Researcher: The target is a RimJ/RimL family protein N-acetyltransferase from Roseobacteraceae.

Target sequence: MRAPVLETTRLFLRRPTQSDIGSLLARLRAGAPRLSTAPLCGPRALAQTVPIVCQWDLCGTGLFAVLAKGCDEPLGLAGPWHATGWQEPELGWLFWDTADADTLAPEAVHAARDFAARGLGWREIVSLVDAEDRRSAALARSCGAIGDPFCDDGTEALVFRHPVPARSGGWRRAA

Starting minibinder sequence: MTLAQKAMVSYVEDAIRRMKEKGEEQIILILKTDDVDLLTEELVEDIEKEFYVLIIITKFDDGISFVNIYNLDLMN

The predicted pose of the binder on its target:
């Protein structure tokens, strides 16, 4: 089963293509500035490209490529993500630091979260953000998540707990 | 059909055309429930017949709705 394409007012979220992964790798190697959850910040982000692809192959879902309508290049990634060894389901993201990121990234995070909660049935959703990454923390807070400090192996992070929207309403098919 | 209904129908039809052009099996339109309320059962059925799709609408209590659209050309 393949994950659906998600469409919002201004965005498409779809499975990354090989070209998208190639561009991701190139920008990560260049050190391109970005907003991201902790596993995708800093130099260790390159190692995450394998888990990103593997999750799609194993689970049929993962970090979606996020595209502004009318643009062919993704502005980033957002979606359900399972980090090995982390017990709570994670919503991950990465948004390149562009003119559109501040206005579009929250819409992408909301869409990915709605899909995780309502499409996948997740009832606990967290995002890990580096404690020093103020801009990424601000994005999480603007989406209503509440961050608590967490320290593991000398690495400081904020664990943002997302408000989880209702999975199913009281209404049925077609108005 | 009102002007608002025509716009909403056109939006859904355009999304279906994109879905079929790209060979996608399923899309989810994430929309405000107020906009989705413009889609009457008859309008949805007309779209389903014309484009050979299945449309399942779920309206959530927070004012958001999912319009799930399945491409019947690709379903087993």
């Amino acid at each position: 089963m393949r994950a659906p394409v998600l469409e919002t007012t201004r965005l498409f979220l779809r499975r990354p293509t090989q070209s998208d992964i190639g561009s991701l790798l190139a920008r990560l190697r260049a050190g391109a500035p970005r907003l991201s959850t902790a596993p995708l910040c800093g130099p260790r982000a390159l190692a995450q490209t394998v888990p990103i692809v593997c999750q799609w192959d194993l689970c049929g879902t993962g970090l979606f490529a996020v595209l502004a309508k009318g643009c062919d290049e993704p502005l980033g990634l957002a979606g359900p993500w399972h980090a090995t060894g982390w017990q709570e389901p994670e919503l991950g993201w990465l948004f390149w630091d562009t003119a559109d990121a501040d206005t579009l990234a929250p819409e992408a995070v909301h869409a990915a979260r709605d899909f995780a909660a309502r499409g996948l049935g997740w009832r606990e959703i967290v995002s890990l953000v580096d404690a020093e990454d103020r801009r990424s923390a601000a994005l999480a807070r603007s989406c209503g998540a509440i961050g608590d400090p967490f320290c593991d192996d000398g690495t400081e992070a904020l664990v943002f707990r997302h408000p989880v929207p209702a999975r199913s309403g009281g209404w049925r098919r077609a108005a | 059909m009102t002007l608002a209904q025509k716009a909403m129908v056109s939006y859904v039809e355009d999304a279906i055309r994109r879905m079929k052009e790209k060979g996608e099996e399923q899309i989810i339109l994430i929309l405000k429930t107020d906009d989705v309320d413009l889609l009457t059962e008859e309008l949805v059925e007309d779209i389903e017949k014309e484009f050979y799709v299945l449309i399942i609408i779920t309206k959530f209590d927070d004012g958001i709705s999912f319009v799930n659209i399945y491409n019947l050309d690709l379903m087993n």

Modeller: All structures and binding effects discussed here are computed predictions, not experimental measurements.

Researcher: What does p.Ile30Val do in the binder's first strand?

Modeller: Predicted affinity is much lower than for the starting design, which remains the incumbent. Ile30 makes a backbone hydrogen bond with target Glu7 and rests against target Thr8 and Ala111. With valine, the binder cannot be placed reliably. Valine is only one carbon smaller, so the fit here may depend on isoleucine's full reach.

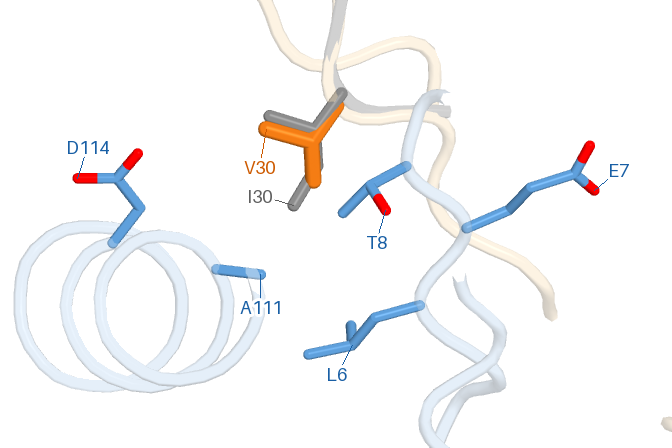
The p.Ile30Val site, with the old side chain in gray, the new one in orange, and target residues including Glu7, Thr8 and Ala111 in blue. These views use one predicted model apiece and draw its polar contacts as dashes; the text counts only contacts that most of the models share.

Researcher: And p.Leu54Pro, in the second strand?

Modeller: The modelled interaction gets much weaker. Leu54 has no consistent contact with the target, yet the proline design has no dependable binding arrangement. Proline restricts the backbone and lacks the amide hydrogen used in strand pairing, so it may disturb the binder's own fold.

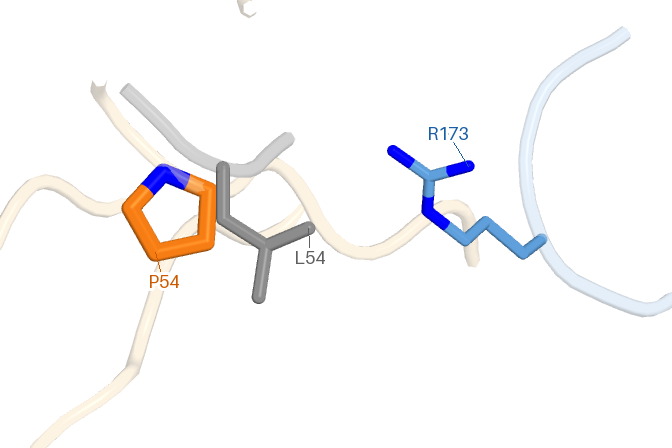
The p.Leu54Pro design laid onto the incumbent's pose, with target Arg173.

Researcher: How does p.Leu29Asn fare in the first strand?

Modeller: It lowers predicted affinity sharply. Leu29 lies against target Glu7, whereas the asparagine design has an uncertain position on the target. Asparagine is polar and a poor strand former, which could unsettle this stretch of the binder.

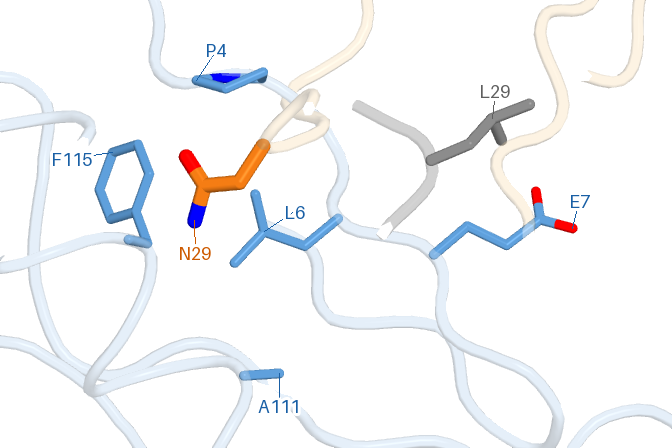
The p.Leu29Asn design laid onto the incumbent's pose, with target residues including Leu6, Glu7 and Phe115.

Researcher: What about p.Ile28Ser, next door?

Modeller: Predicted affinity is far lower. Ile28 nestles against target Pro4 and Leu6 while its backbone pairs with target Val5 and Glu7. Serine keeps the backbone hydrogen bonds but loses the packing, and binder Lys59 gains a backbone hydrogen bond to target Ser168. This suggests that strand pairing needs the support of a nonpolar side chain that fits.

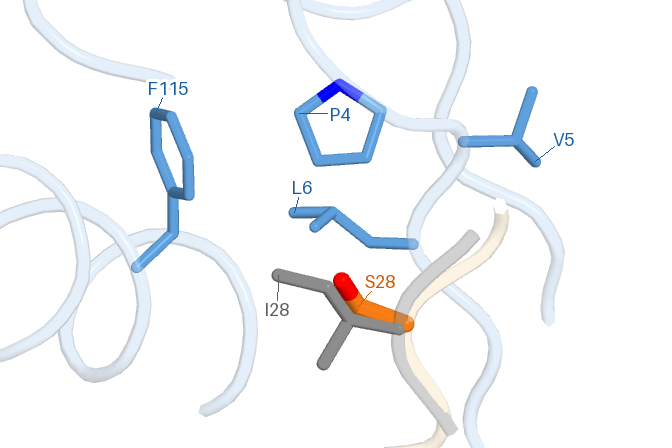
The p.Ile28Ser site with target Pro4, Val5, Leu6 and Phe115.

Researcher: And p.Ile28Tyr at the same position?

Modeller: The modelled interaction is much weaker here too. No trustworthy complex emerges, so tyrosine's contacts cannot be read. Taken with serine, it suggests that the surface at target Pro4 and Leu6 prefers isoleucine's size and branched hydrocarbon shape.

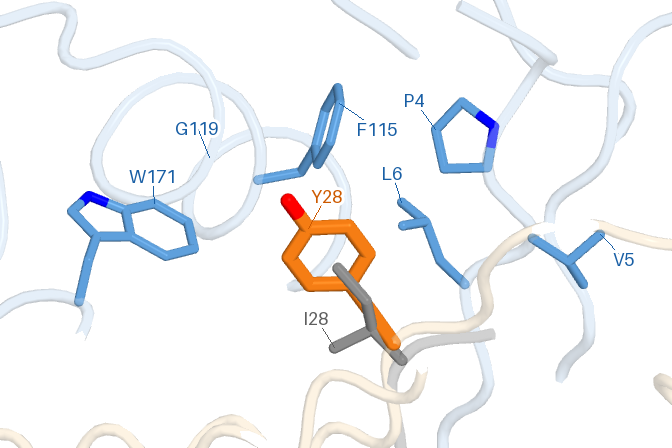
The p.Ile28Tyr site with target residues including Pro4, Leu6, Phe115 and Trp171.

Researcher: What happens with p.Ala15Tyr, in the first helix?

Modeller: Predicted affinity drops a long way. Ala15 only grazes target Glu7, and with tyrosine the binder's placement becomes unreliable. A light contact need not mean spare room, and a large ring may not fit here.

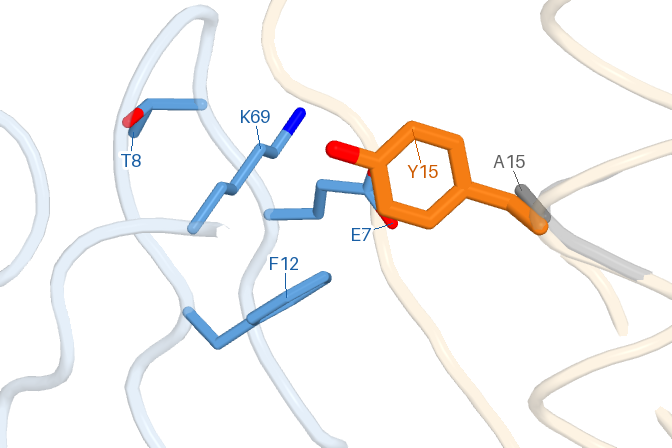
The p.Ala15Tyr design laid onto the incumbent's pose, with target Glu7, Thr8, Phe12 and Lys69.

Researcher: How about p.Ile55Val, in the second strand?

Modeller: Predicted affinity is about the same, and the incumbent stays. Ile55 has a backbone hydrogen bond to target Arg173, while valine only brushes that residue. Both side chains are branched and suit a strand, and the hydrogen bond appears to matter little.

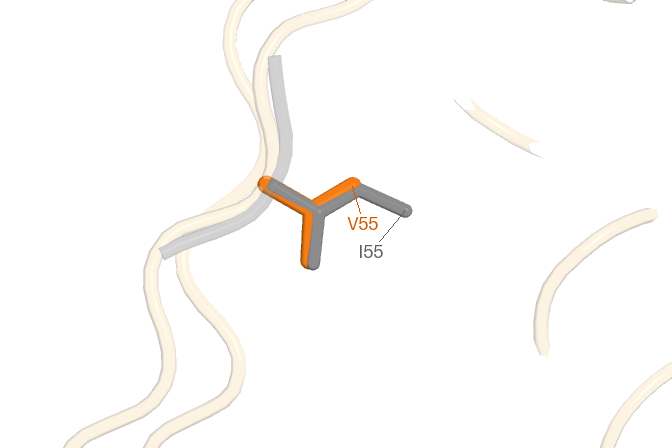
The p.Ile55Val site, with no target residue near enough to be drawn.

Researcher: What does p.Lys32Pro do in the first strand?

Modeller: It leaves the modelled interaction essentially unchanged and is not kept. Lys32 has no persistent target partner, and proline makes only a glancing contact with target Thr9. This position lies beyond the segment that pairs with the target, which may be why proline is tolerated.

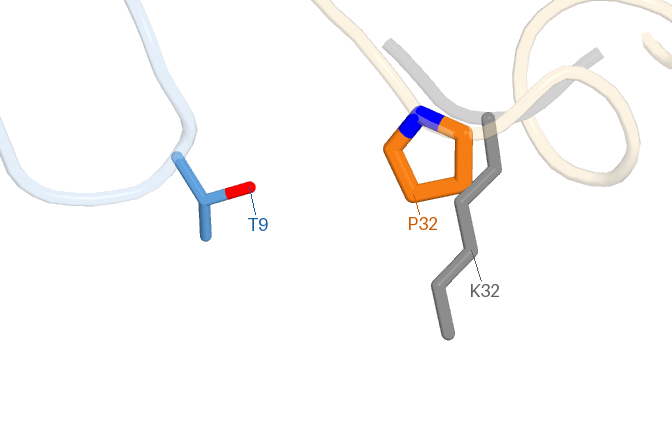
The p.Lys32Pro site with target Thr9.

Researcher: And p.Phe60Gln, in the second strand?

Modeller: The modelled interaction gets far weaker. Phe60 sits against target Arg118, Arg167 and Ser168, and the glutamine design finds no convincing place on the target. An aromatic ring offers arginine side chains a broad, flat face, which a flexible amide probably cannot replace.

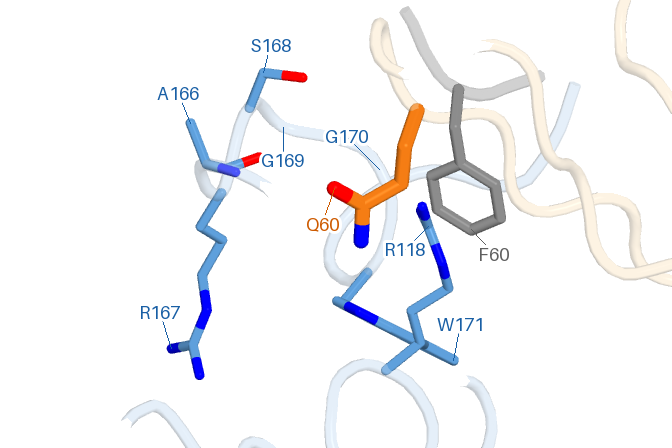
The p.Phe60Gln site with target residues including Arg118, Arg167 and Ser168.

Researcher: What about p.Arg18Tyr, in the first helix?

Modeller: Predicted affinity is much higher, and this design becomes the incumbent. Arg18 forms a salt bridge with target Glu7 and leans on target Phe12, but also sits near the positive charge of target Lys69. Tyrosine keeps the Phe12 contact and sheds both the bridge and the like-charge pairing. Elsewhere, binder Tyr11 gains a hydrogen bond to the backbone of target Thr8, and binder Ile27 settles against target Val5 and Glu7. Less repulsion, aromatic packing and closer seating may all contribute.

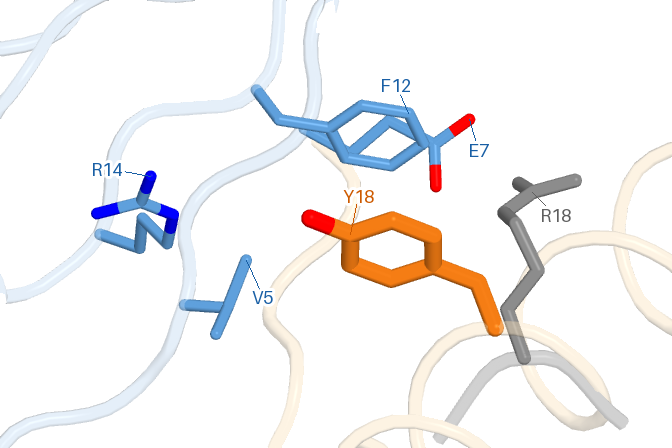
The p.Arg18Tyr site with target Val5, Glu7, Phe12 and Arg14.

Researcher: With Tyr18 carried forward, how does p.Tyr11Lys fare in the same helix?

Modeller: Predicted affinity hardly moves, so the incumbent keeps Tyr11. That tyrosine hydrogen-bonds to target Glu7, Lys69 and the Thr8 backbone, while lysine holds no lasting contact. The contacts do not explain why losing these bonds costs so little.

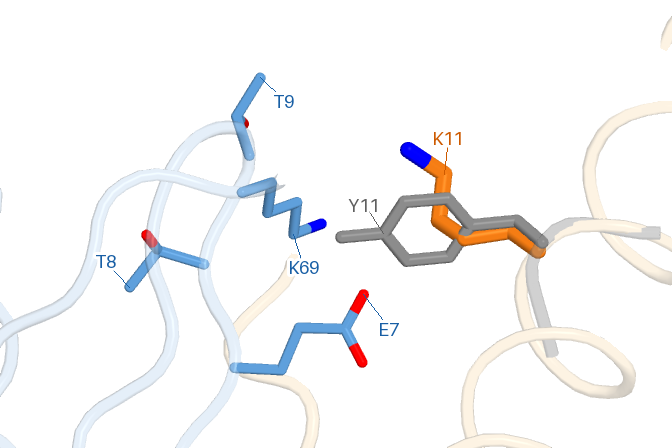
The p.Tyr11Lys site with target Glu7, Thr8, Thr9 and Lys69.

Researcher: What happens with p.Asp62Tyr, in the loop after the second strand?

Modeller: The modelled interaction gets weaker. Asp62 forms a salt bridge with target Arg118. Tyrosine instead hydrogen-bonds to target Asp114 and rests on target Pro165, and the bridge between binder Glu48 and target Arg173 also disappears. The new contacts apparently do not repay the lost charge pairing.

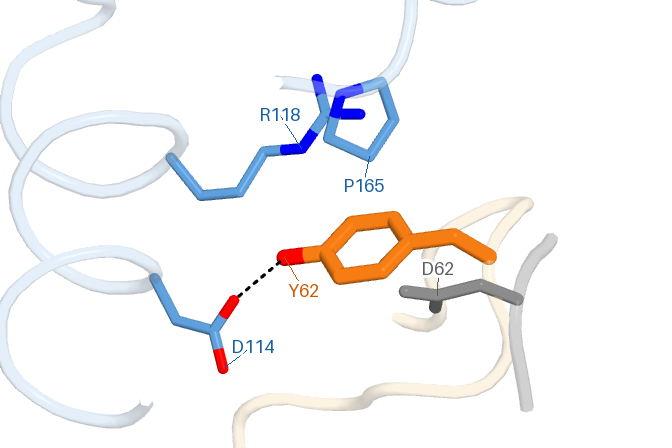
The p.Asp62Tyr site with target Asp114, Arg118 and Pro165.

Researcher: And p.Ile64Tyr, in the third strand?

Modeller: That gives a much lower predicted affinity. Ile64 lightly touches target Asp114 and Arg118, and tyrosine skims only Arg118. Farther away, binder Glu48 switches its salt bridge from target Arg173 to Arg172, binder Val44 meets that same Arg172, and binder Lys59 gains a backbone hydrogen bond to target Ser168. The larger ring may shift the fit, but these contacts do not account for so large a loss.

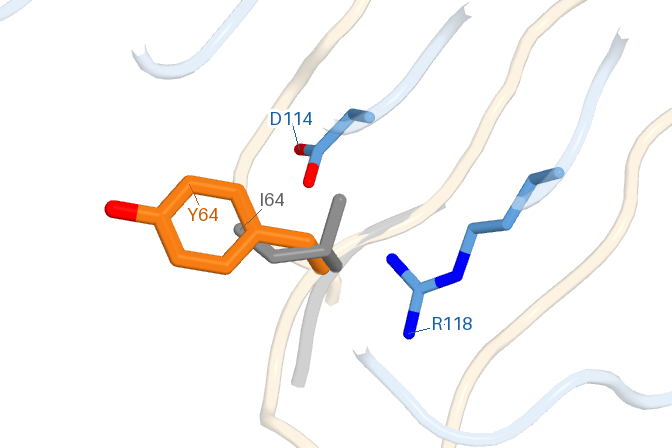
The p.Ile64Tyr site with target Asp114 and Arg118.

Researcher: What does p.Phe66Trp do in that strand?

Modeller: The modelled interaction gets stronger, making this design the new incumbent. Phe66 lies against Asp114 and Arg118 on a target helix. Tryptophan keeps both contacts, extends to target Phe115 and Gly119, and hydrogen-bonds to Asp114, although binder Leu29 eases away from target Glu7. The gain plausibly comes from a broader ring that also carries an NH donor, which phenylalanine lacks.

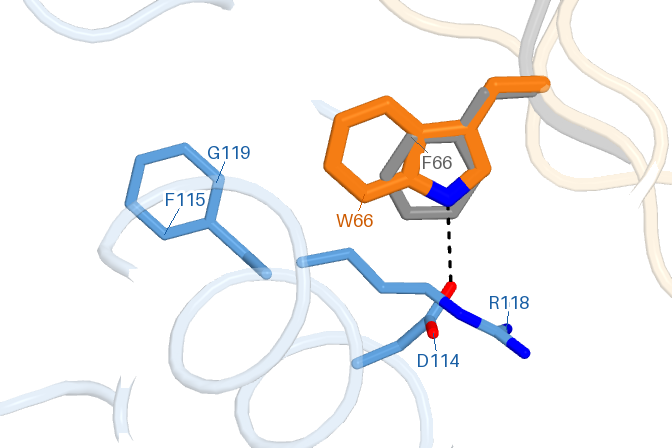
The p.Phe66Trp site with target Asp114, Phe115, Arg118 and Gly119.

Researcher: With Tyr18 and Trp66 in place, what about p.Ala15Asp in the first helix?

Modeller: Predicted affinity is far lower. Where alanine just reaches target Glu7, aspartate puts one negative charge beside another. Repulsion is a likely contributor, though the earlier tyrosine result suggests that this position also needs to stay small.

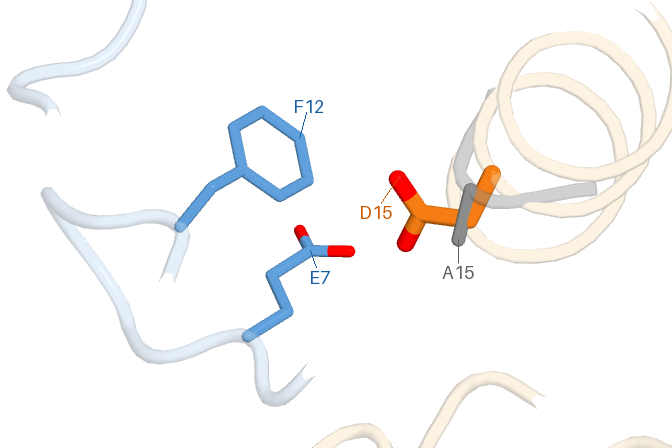
The p.Ala15Asp site with target Glu7 and Phe12.

Researcher: How does p.Asp62Pro fare in the loop?

Modeller: It weakens the modelled interaction greatly. The salt bridge to target Arg118 gives way to a faint touch, while binder Leu29 regains its packing against target Glu7. Both replacements of Asp62 remove the bridge and lower predicted affinity, which points to the charge being useful. Proline may also strain the loop.

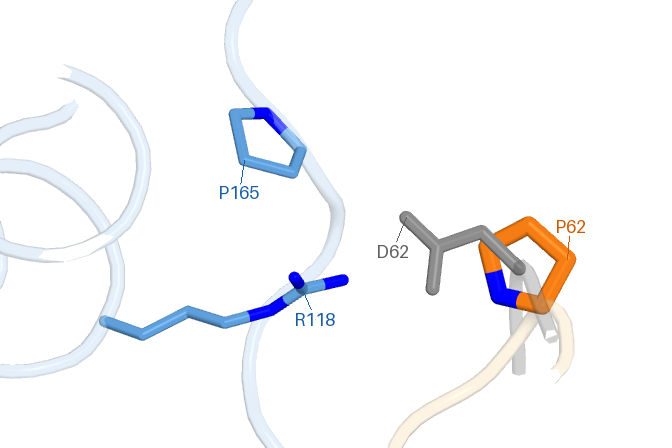
The p.Asp62Pro site with target Arg118 and Pro165.

Researcher: And p.Phe60Thr, in the second strand?

Modeller: Predicted affinity falls steeply. In the incumbent, Phe60 presses against target Arg118 and Arg167. Threonine contacts target Arg118 and Ser168 and hydrogen-bonds to Arg118, but loses Arg167, while binder Leu29 again closes on target Glu7. As with glutamine, a polar side chain seems a poor substitute for the ring, even with an added hydrogen bond.

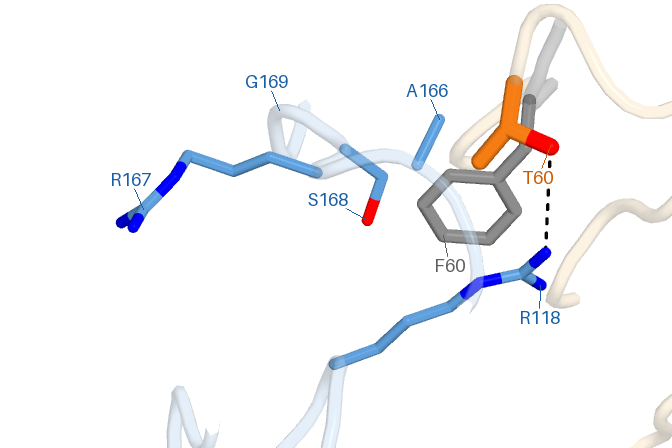
The p.Phe60Thr site with target residues including Arg118, Arg167 and Ser168.

Researcher: What happens with p.Leu29Phe, in the first strand?

Modeller: Predicted affinity is lower, and the incumbent stands. Leu29 now has only marginal contact with target Glu7, while phenylalanine lies against target Glu7 and Thr8. Binder Tyr11 loses its hydrogen bonds to target Glu7, Thr8 and Lys69, but p.Tyr11Lys gives those up with little effect, so they are a doubtful explanation. Together with asparagine, the result suggests that leucine's size and shape suit this site.

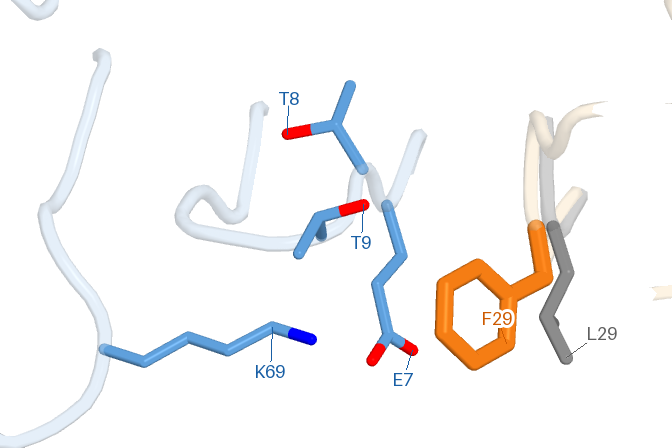
The p.Leu29Phe site with target Glu7, Thr8, Thr9 and Lys69.

Researcher: Which design is best overall?

Modeller: It is p.Arg18Tyr + p.Phe66Trp, with a confidently modelled interface and much higher predicted affinity than the start.

Its sequence is: MTLAQKAMVSYVEDAIRYMKEKGEEQIILILKTDDVDLLTEELVEDIEKEFYVLIIITKFDDGISWVNIYNLDLMN

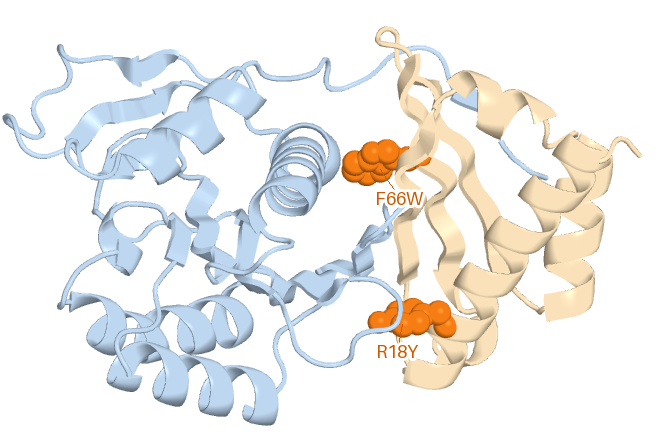
The whole final complex, with the target in pale blue, the binder in pale orange, and the side chains changed by p.Arg18Tyr + p.Phe66Trp as orange spheres.

Researcher: What does this target want from a binder?

Modeller: The predictions favor a binder strand that pairs its backbone with target Val5 and Glu7, supported by closely fitting aliphatic side chains at binder Ile28, Leu29 and Ile30. On the binder's first helix, they favor a small, uncharged residue at position 15 and tyrosine over arginine at position 18, against target Phe12.

Around target Arg118, they favor an aromatic ring at binder position 60, a negative charge at 62, and tryptophan at 66, which covers more of the target helix and hydrogen-bonds to target Asp114. Binder positions 11, 32 and 55 look more forgiving, though each has only one mutation as evidence.

They argue against shrinking binder Ile30, polar or aromatic replacements at 28 and 29, polar ones at 60, tyrosine at 15, 62 or 64, proline at 54 or 62, and like charges beside target Glu7 or Lys69. In these models, a new contact tends to help only when the existing packing and the salt bridge to target Arg118 are largely preserved.